Case study: an antibody Fv on a helix-and-strand face of a DUF1937 domain-containing protein

The most distinctive residue of this site is an arginine, set in a strand of the target between an isoleucine and a histidine, with a glutamate one place further back. A positive charge in such a setting invites an acidic partner, while the glutamates nearby ask for the opposite. The target is a DUF1937 domain-containing protein known from metagenomic sequence, and the binder is an antibody Fv with a heavy chain (HC) and a light chain (LC). Structures and outcomes alike are computed, not measured: each effect on binding is a prediction drawn from modelled structures, and whether any of these designs really binds is unknown.

Target: MLYWITYYTKKGLKMKIKFRDGLWYFAHPYTCKDEDGNYILGGEEANFRLCCYRAAQLIERGFVIYAPIAHTHPIHLSYPQFVGQSVHDMWYELDNAFIQSAGFTGIILAPLWETSKGCIAEKEMFEGLGREIRHFDYVLNLAQEKWND

Starting design: VH: EVQLQESGPSLVKPSQTLSLTCSVTGDSITRKLWSWIRKFPGNKLEYMGYINILGGTNYHPSLKSRISITRDTSKNQHYLQLSSVTTEDTATYYCANGPSYYWGEGTLVTVSA VL: DIVLTQSPATLSVTPGDSVSLSCRASQSIDTNLHWYQQKSHESPRLLIKYASTLESGIPSRFSGSGSGTDFTLSINSVETEDFGMYFCQQSYKTLYTFGGGTKLEIK

Folding the sequences together gives this model.
Amino acid sequence: MLYWITYYTKKGLKMKIKFRDGLWYFAHPYTCKDEDGNYILGGEEANFRLCCYRAAQLIERGFVIYAPIAHTHPIHLSYPQFVGQSVHDMWYELDNAFIQSAGFTGIILAPLWETSKGCIAEKEMFEGLGREIRHFDYVLNLAQEKWND
Amino acid sequence: EVQLQESGPSLVKPSQTLSLTCSVTGDSITRKLWSWIRKFPGNKLEYMGYINILGGTNYHPSLKSRISITRDTSKNQHYLQLSSVTTEDTATYYCANGPSYYWGEGTLVTVSA
Amino acid sequence: DIVLTQSPATLSVTPGDSVSLSCRASQSIDTNLHWYQQKSHESPRLLIKYASTLESGIPSRFSGSGSGTDFTLSINSVETEDFGMYFCQQSYKTLYTFGGGTKLEIK
Repeated sequence: MLYWITYYTKKGLKMKIKFRDGLWYFAHPYTCKDEDGNYILGGEEANFRLCCYRAAQLIERGFVIYAPIAHTHPIHLSYPQFVGQSVHDMWYELDNAFIQSAGFTGIILAPLWETSKGCIAEKEMFEGLGREIRHFDYVLNLAQEKWND
Repeated sequence: EVQLQESGPSLVKPSQTLSLTCSVTGDSITRKLWSWIRKFPGNKLEYMGYINILGGTNYHPSLKSRISITRDTSKNQHYLQLSSVTTEDTATYYCANGPSYYWGEGTLVTVSA
Repeated sequence: DIVLTQSPATLSVTPGDSVSLSCRASQSIDTNLHWYQQKSHESPRLLIKYASTLESGIPSRFSGSGSGTDFTLSINSVETEDFGMYFCQQSYKTLYTFGGGTKLEIK
């Protein structure tokens, strides 16, 4: 199903977004590790912000996006009882429930997904469901569908 | 190491149902997508369909009225049934995992009177 | 509906030659293209995943490139064991489809 929405920039330029068919799961790396495999302090927050920025780029190109990191990171930080390994297992189960239940057309893989165990696992789940696998860089290079006024 | 082995009859008469079994070792069939693919004389490959990790199936449109892919998780096997076969269904049949990353040995099925 | 067109249909070479096999998709499939080799009396064997990722255990003389609609499998210095059929396959959209194949044969 394709439909348009309209918004205006601060300078009054009329902009349209024409949403594409399908619901897309945006898999993005979260933890950051150096060449030796050590966690980089602040890397999760940096990846969260980068994920949100990239998700906005996809939305601007008409993709209907669910980004699990954009959903779960703020919830995790806002609730002090979320500590320990059982919480990580909870987030994996929550994401799996979305993947299996929400009727995603497919997954869009962020840059450097190959270095992320989480992204690899999510890709494998979408393959196991027989869903579409797309890559962020190629999605962003598609010509935007022109919107006539 | 994942291994796939097809089994079933090598000769089937027209109008009968072709039934094949894929036996999987080295992985649980509930963790992967499992596919049936056939190779016709002349080296043309056709992706017949799959059964996914939730048991959902998807079939080639030209086969939808005749094909059934099922599984038995307790035996770690999945099955192909193709009804109302004709000589045009003569092919080597393969099972595979993923989109088709790893293939079984294949089994030649001949449909003739 | 995604049609994969492989060319040439047959490629005759002498061992030691370097060759390229083409696969063209009827629409963009990002990098969702895989290459398989099938020798006589054997099952297809995965060579390349996602256009350019070499499968474990495959000799480094094989490489893949391309994106969108145009894809290439390259074999640097063909060996006698490389003769056989080569297929491309897309996993961009169900149901997945195969190219018609390229036969690599000795000159």

Numbering runs sequentially along each chain shown, so it differs from the usual antibody schemes. The arginine is target Arg134, in the strand Glu132 to His135. Beside it lie the helix residues Lys123 to Leu129, the loop residues Gly130 and Arg131, and a second helix with Tyr138. In the starting design, the heavy chain covers the end of the first helix: HC Leu33 packs on Glu127 and Gly128, and HC Ile53 on Gly128 and Leu129. The light chain covers the strand, where LC Asp30 forms a salt bridge with Arg134. Each variant below is compared with the working design, meaning the best so far.

The first variant has aspartate in place of HC Tyr101 and phenylalanine in place of LC Lys93. If this binder is edited by these two changes, it is predicted to bind the target far less strongly. HC Tyr101, in CDR-H3, hydrogen-bonds to and packs on Glu127; LC Lys93, in CDR-L3, packs on Glu132. Neither new side chain settles into a reliable position in the model. The pair puts an acid near one glutamate and removes a positive charge near another, a plausible cause, though the two effects cannot be separated. The starting design remains the working design.

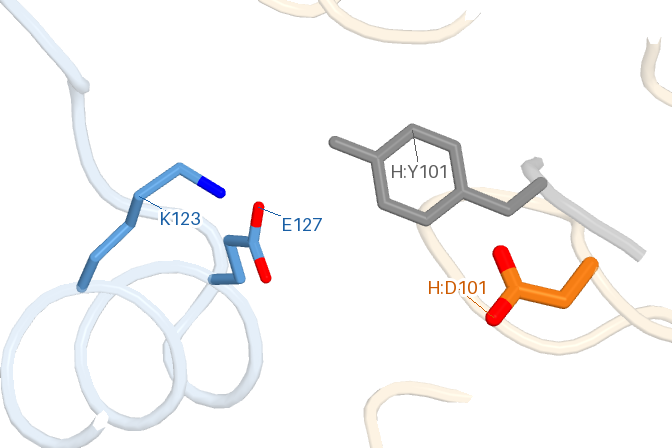
Aspartate (orange) in place of HC Tyr101 (gray), with target residues Lys123 and Glu127 in blue. These views use one predicted model apiece and draw its polar contacts as dashes; the discussion ignores those that don't recur across predictions.

Next comes arginine in place of HC Leu54, in CDR-H2. With this change, the predicted affinity of the binder for the target stays about where it was. Leucine packs on Leu129; arginine keeps that contact, packs on Gln100 as well and hydrogen-bonds to its backbone. Meanwhile HC Tyr101 no longer packs on Glu127. The gain and the loss may roughly cancel. The working design is unchanged.

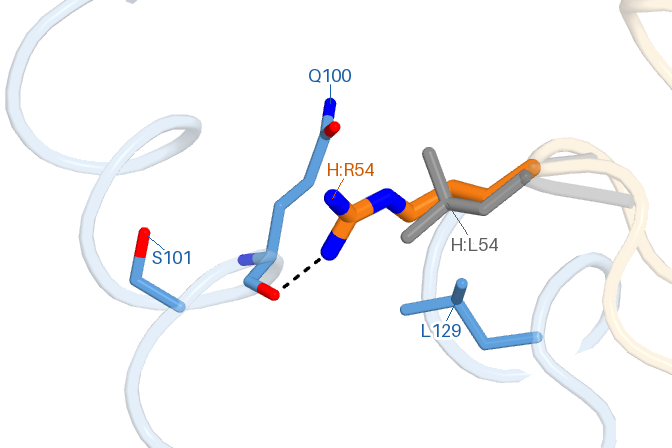
Arginine in place of HC Leu54, shown with target residues Gln100, Ser101 and Leu129.

The next variant carries phenylalanine in place of HC Ile53, also in CDR-H2. Swap it in and the binder ends up, by prediction, a stronger binder. Isoleucine packs on Gly128 and Leu129 and shares a backbone-to-backbone hydrogen bond with Gly128. Phenylalanine gives these up and packs on Met125. Around it, HC Asn52 moves its hydrogen bond from the backbone of Leu129 to that of Gly128, and HC Lys32 now packs on Glu124. A likely reason is that the larger aromatic side chain suits the nonpolar surface of methionine. This variant becomes the working design.

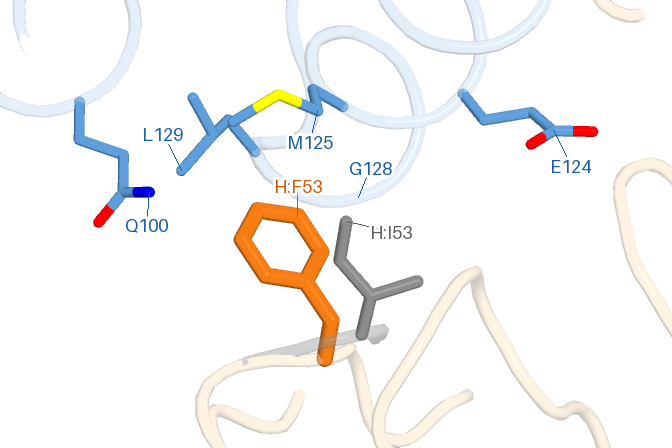
Phenylalanine in place of HC Ile53, with the old binder laid onto the new pose and target residues Gln100, Glu124, Met125, Gly128 and Leu129 drawn.

Two changes come together here: phenylalanine in place of HC Leu33 (CDR-H1) and aspartate in place of LC Ser28 (CDR-L1). Predicted affinity: up. HC Phe33 packs on Glu127 and Gly128, just as leucine does. LC Ser28 hydrogen-bonds to Tyr138; LC Asp28 keeps that bond, packs on Tyr138 and adds a salt bridge with Arg134. HC Tyr50 also gains a hydrogen bond to the backbone of Gly130. The new pairing of opposite charges may contribute, but this variant does not show which change matters more. Both are carried forward.

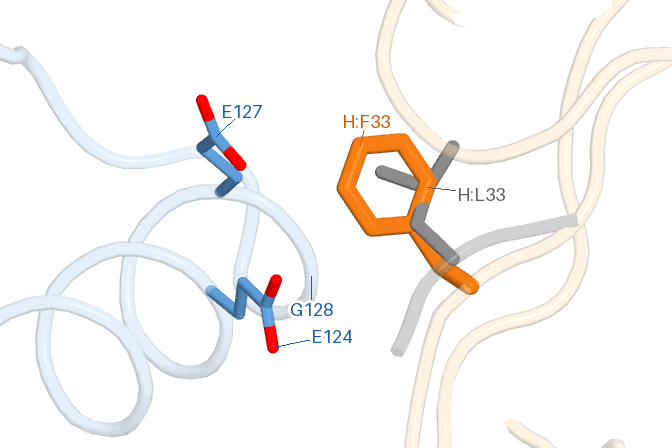
Phenylalanine in place of HC Leu33, near target residues Glu124, Glu127 and Gly128.

LC Asp28 is then the site of a single change, tyrosine in place of the aspartate. Predicted binding to the target after this change: greatly reduced, tentatively. The aspartate's salt bridge with Arg134 and its contacts with Tyr138 have no dependable replacement, since the model finds no settled position for the tyrosine. The loss of negative charge opposite Arg134 is a reasonable explanation. Aspartate stays in the working design.

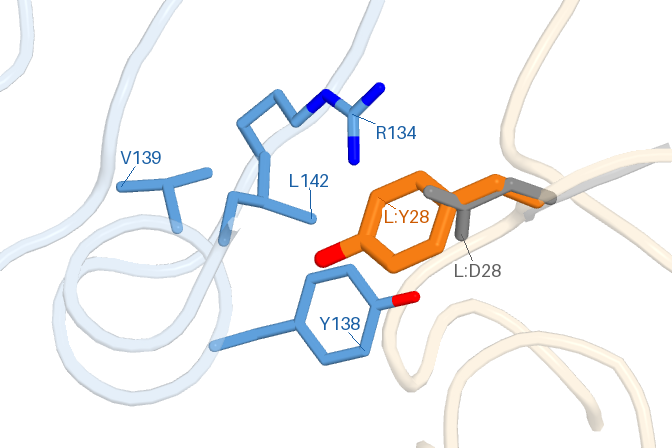
Tyrosine in place of LC Asp28, laid onto the earlier design's pose, with target residues Arg134, Tyr138, Val139 and Leu142.

Glutamine in place of LC Thr94 is a change in CDR-L3. If this binder is edited in this way, it is predicted to bind the target more strongly. Threonine packs on Gly130, and so does glutamine. Elsewhere contacts are lost: HC Tyr50 drops its hydrogen bond to the backbone of Gly130, HC Pro99 its packing on Glu127, and LC Tyr50 its hydrogen bond to Lys123. The listed contacts therefore do not explain the gain. The variant becomes the working design.

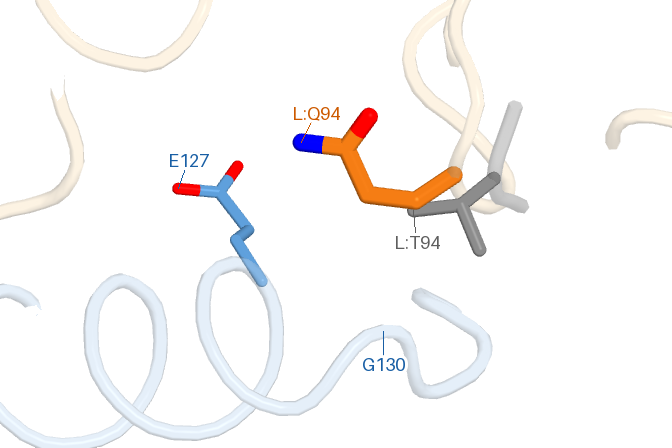
Glutamine in place of LC Thr94, with target residues Glu127 and Gly130.

Leucine in place of LC Asp30 is a change in CDR-L1. With it, the predicted affinity of the binder for the target falls sharply. The aspartate forms a salt bridge with Arg134, hydrogen-bonds to the backbone of His135, and packs on both residues and on Tyr138. Leucine has no settled position in the model. Being nonpolar, it can replace neither the charge nor the hydrogen bond, which probably accounts for the fall. Aspartate is retained.

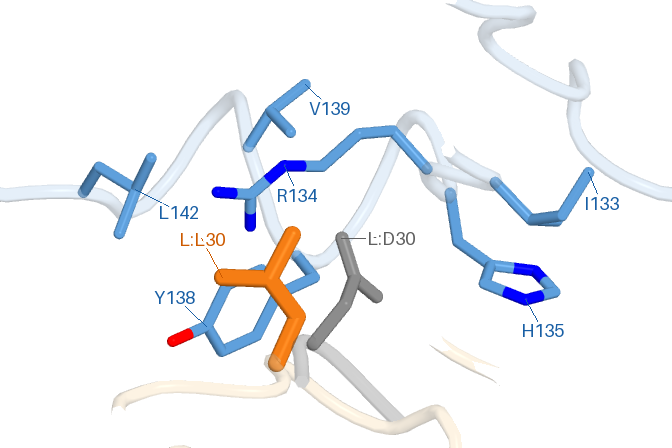
Leucine in place of LC Asp30, laid onto the earlier design's pose, with target residues Ile133, Arg134, His135, Tyr138, Val139 and Leu142.

In CDR-L3, the next variant has phenylalanine in place of LC Tyr92. Swap it in and the binder is predicted to bind about as well as the working design. Tyrosine hydrogen-bonds to Glu132, packs on Glu132, Ile133 and Arg134, and shares a backbone-to-backbone hydrogen bond with Ile133. Phenylalanine loses only the bond to Glu132, while LC Thr31 stops packing on Tyr138. The retained aromatic ring probably preserves most of what this position offers. Tyrosine stays in the working design.

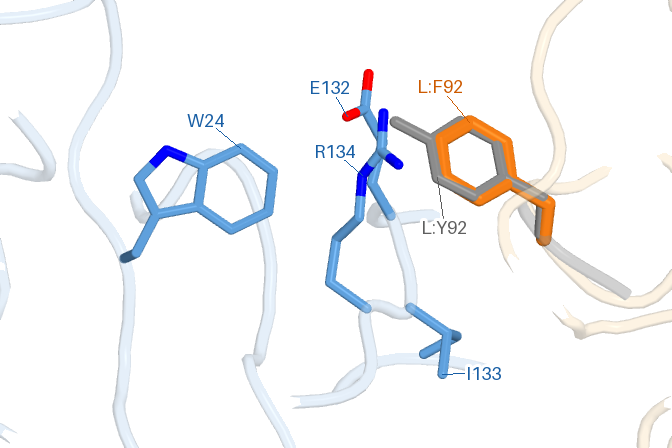
Phenylalanine in place of LC Tyr92, with target residues Trp24, Glu132, Ile133 and Arg134.

The next variant pairs histidine in place of HC Tyr50 (CDR-H2) with glutamate in place of LC Asp30. Predicted affinity: far down. HC Tyr50 packs on Gly128 and hydrogen-bonds to its backbone, while LC Asp30 holds Arg134 and the backbone of His135. Neither replacement finds a settled position. Glutamate keeps the negative charge, so charge loss cannot be the reason; its extra length or the histidine may be at fault, and the pair does not say which. Neither change is kept.

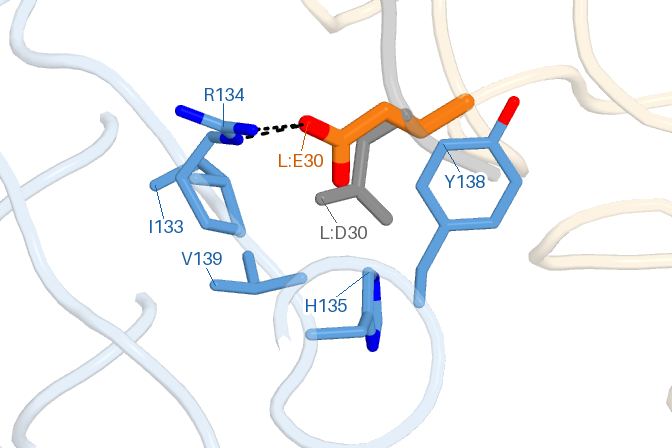
Glutamate in place of LC Asp30, with target residues Ile133, Arg134, His135, Tyr138 and Val139.

Proline in place of HC Leu54 is now combined with phenylalanine in place of LC Tyr92. Predicted binding to the target after both changes: about the same, tentatively. HC Leu54 has only marginal contact with Gln100 and Leu129 in this pose, and proline has no lasting contact at all. LC Phe92 again keeps the packing and backbone bond of tyrosine without the hydrogen bond to Glu132. Little contact is at stake at HC position 54, which may be why its loss costs little. The working design stands.

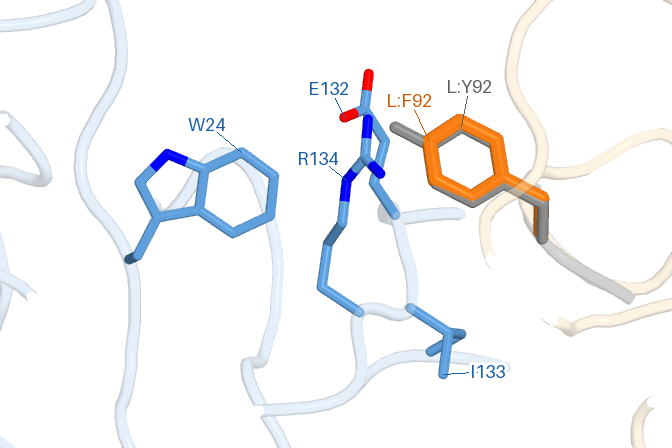
Phenylalanine in place of LC Tyr92 in the paired variant, with target residues Trp24, Glu132, Ile133 and Arg134.

The next change is asparagine in place of LC Lys93. If this binder is edited by it, it is predicted to bind the target far less strongly. Lysine packs on Glu132 and forms a salt bridge with it; asparagine, which is uncharged, only packs. New hydrogen bonds from HC Tyr50 to the backbones of Glu127 and Gly130 do not make up the difference. Loss of the positive charge facing Glu132 is the likely reason. Lysine stays.

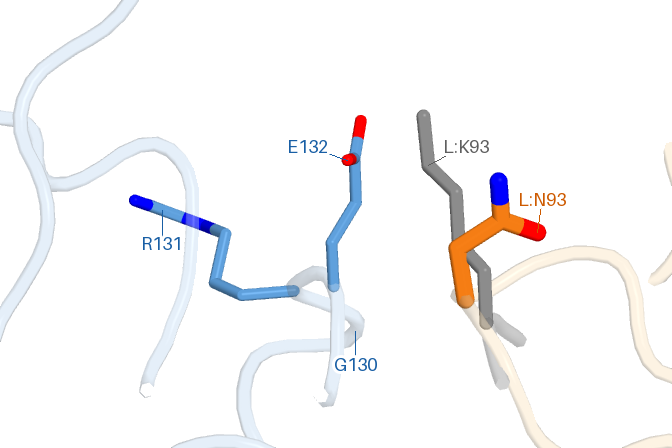
Asparagine in place of LC Lys93, with target residues Gly130, Arg131 and Glu132.

Aspartate in place of LC Asn32 is a small change in CDR-L1. With it, the predicted affinity of the binder for the target falls steeply. Asparagine hydrogen-bonds to His135 and to the backbone of Ile133, and packs on Ile133; aspartate keeps only the bond to His135. The salt bridges of LC Asp28 and LC Asp30 with Arg134 also vanish. A third acid in this loop may disturb the arrangement around the arginine. Asparagine is kept.

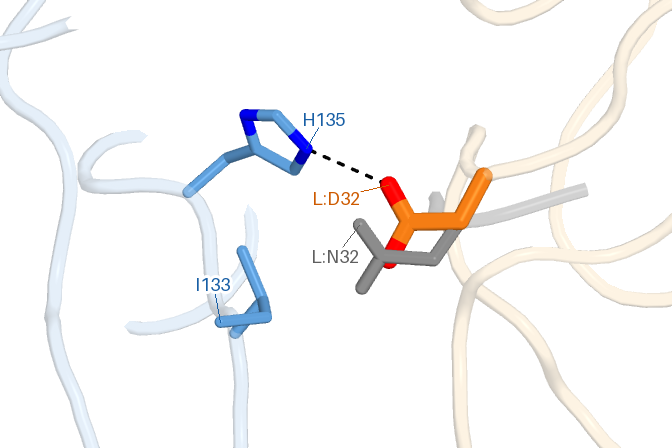
Aspartate in place of LC Asn32, with target residues Ile133 and His135.

At HC position 33, the next variant has glutamate in place of the phenylalanine. Swap it in and the binder ends up, by prediction, a much weaker binder. Phenylalanine packs on Glu127 and Gly128, whereas glutamate has no settled position in the model. Placing a negative charge close to Glu127 is probably unfavorable. Phenylalanine remains in the working design.

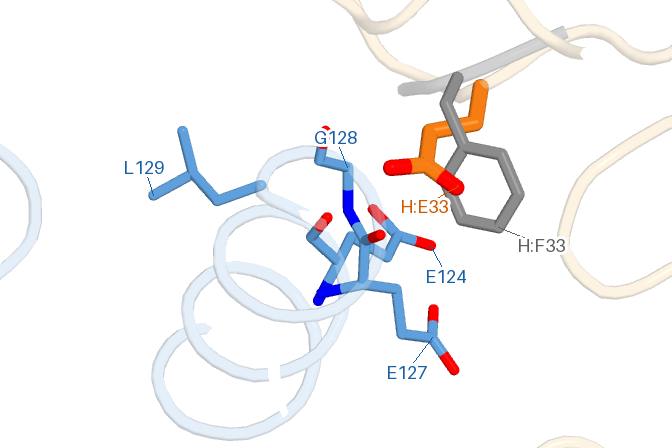
Glutamate in place of HC Phe33, laid onto the earlier design's pose, with target residues Glu124, Glu127, Gly128 and Leu129.

Proline in place of HC Lys32 alters the neighboring position in CDR-H1. Predicted affinity: about level. Lysine packs on Glu124 and forms a salt bridge with it. Proline keeps the packing but not the charge, and HC Arg31 forms a salt bridge with Glu124 instead. That substitution of one positive charge for another may explain the small effect. The working design keeps lysine.

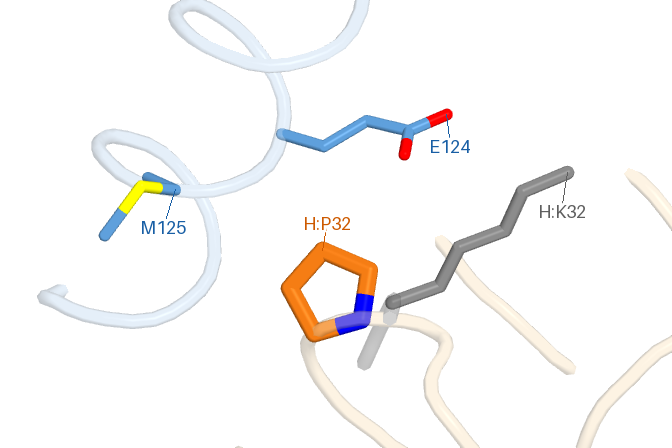
Proline in place of HC Lys32, with target residues Glu124 and Met125.

The next variant joins leucine in place of LC Asp30 to aspartate in place of LC Ser91, in CDR-L3. Predicted binding to the target after both changes: greatly reduced, tentatively. LC Ser91 has only slight contact with Ile133, while LC Asp30 makes the salt bridge with Arg134. Neither new residue settles in the model. Leucine alone at position 30 already brings a large predicted loss, so nothing here isolates the effect of LC Asp91. Both changes are dropped.

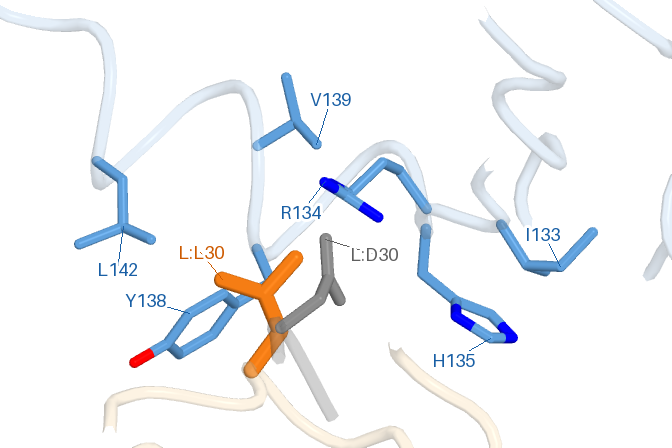
Leucine in place of LC Asp30 in the paired variant, with target residues Ile133, Arg134, His135, Tyr138, Val139 and Leu142.

Another pair in CDR-L1 has serine in place of LC Asp28 and lysine in place of LC Thr31. If this binder is edited by both, it is predicted to bind the target less strongly. Serine keeps the hydrogen bond to Tyr138 but loses the salt bridge with Arg134. LC Thr31 packs on Tyr138, while lysine packs on His135 instead. Together the changes remove a negative charge and add a positive one near Arg134, a likely disadvantage, though their shares are unknown. The working design is unchanged.

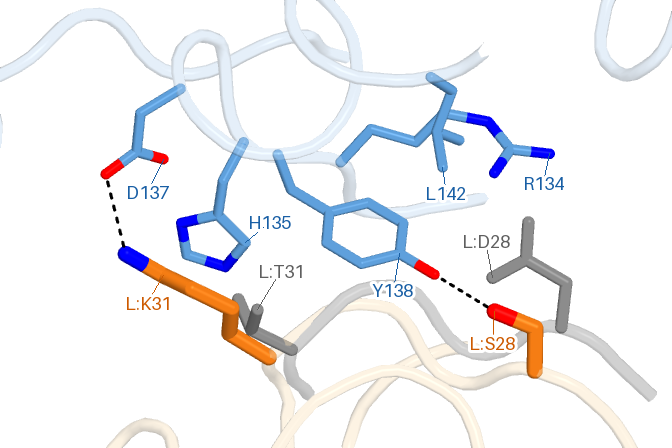
Serine in place of LC Asp28 and lysine in place of LC Thr31, with target residues Arg134, His135, Asp137, Tyr138 and Leu142.

The overall best is therefore the design with HC Phe33, HC Phe53, LC Asp28 and LC Gln94, predicted to bind far more strongly than the starting design.

Final design: VH: EVQLQESGPSLVKPSQTLSLTCSVTGDSITRKFWSWIRKFPGNKLEYMGYINFLGGTNYHPSLKSRISITRDTSKNQHYLQLSSVTTEDTATYYCANGPSYYWGEGTLVTVSA VL: DIVLTQSPATLSVTPGDSVSLSCRASQDIDTNLHWYQQKSHESPRLLIKYASTLESGIPSRFSGSGSGTDFTLSINSVETEDFGMYFCQQSYKQLYTFGGGTKLEIK

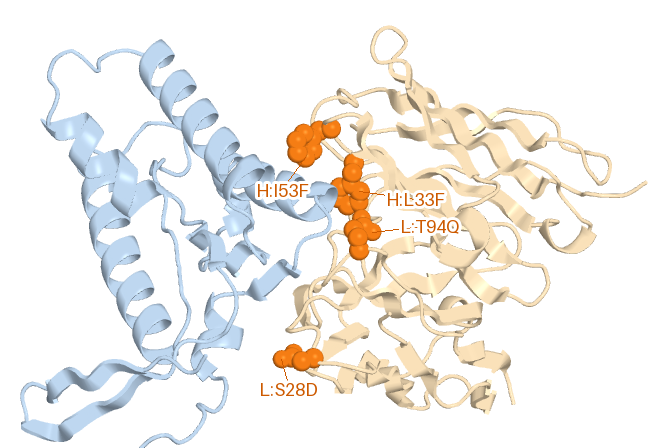
The whole final complex, with the target in pale blue, the binder in pale orange, and the side chains that differ from the start as orange spheres.

What this target wants from a binder, as far as the predictions go, is charge matched along the strand and aromatic surface over the helix. Opposite Arg134, they favor aspartate at LC position 30, where leucine alone is very costly; glutamate is doubtful, having been tried only alongside another change. Aspartate is also favored at LC position 28, where tyrosine does badly and serine appears only in a weaker pair. More acid is not always better: LC Asn32 is best left as it is. Opposite Glu132, LC Lys93 should keep its positive charge, while LC position 92 seems to need an aromatic ring more than a hydroxyl group.

On the helix, phenylalanine at HC position 53 is favored over isoleucine for its packing near Met125. At HC position 33, phenylalanine belongs to an improved pair and glutamate is to be avoided near Glu127. An acid at HC position 101 is also suspect, though that evidence comes from a double change. HC positions 32 and 54 tolerate the replacements tried, which makes them reasonable places to vary for other purposes. Glutamine at LC position 94 is favored, but for no reason the contacts reveal.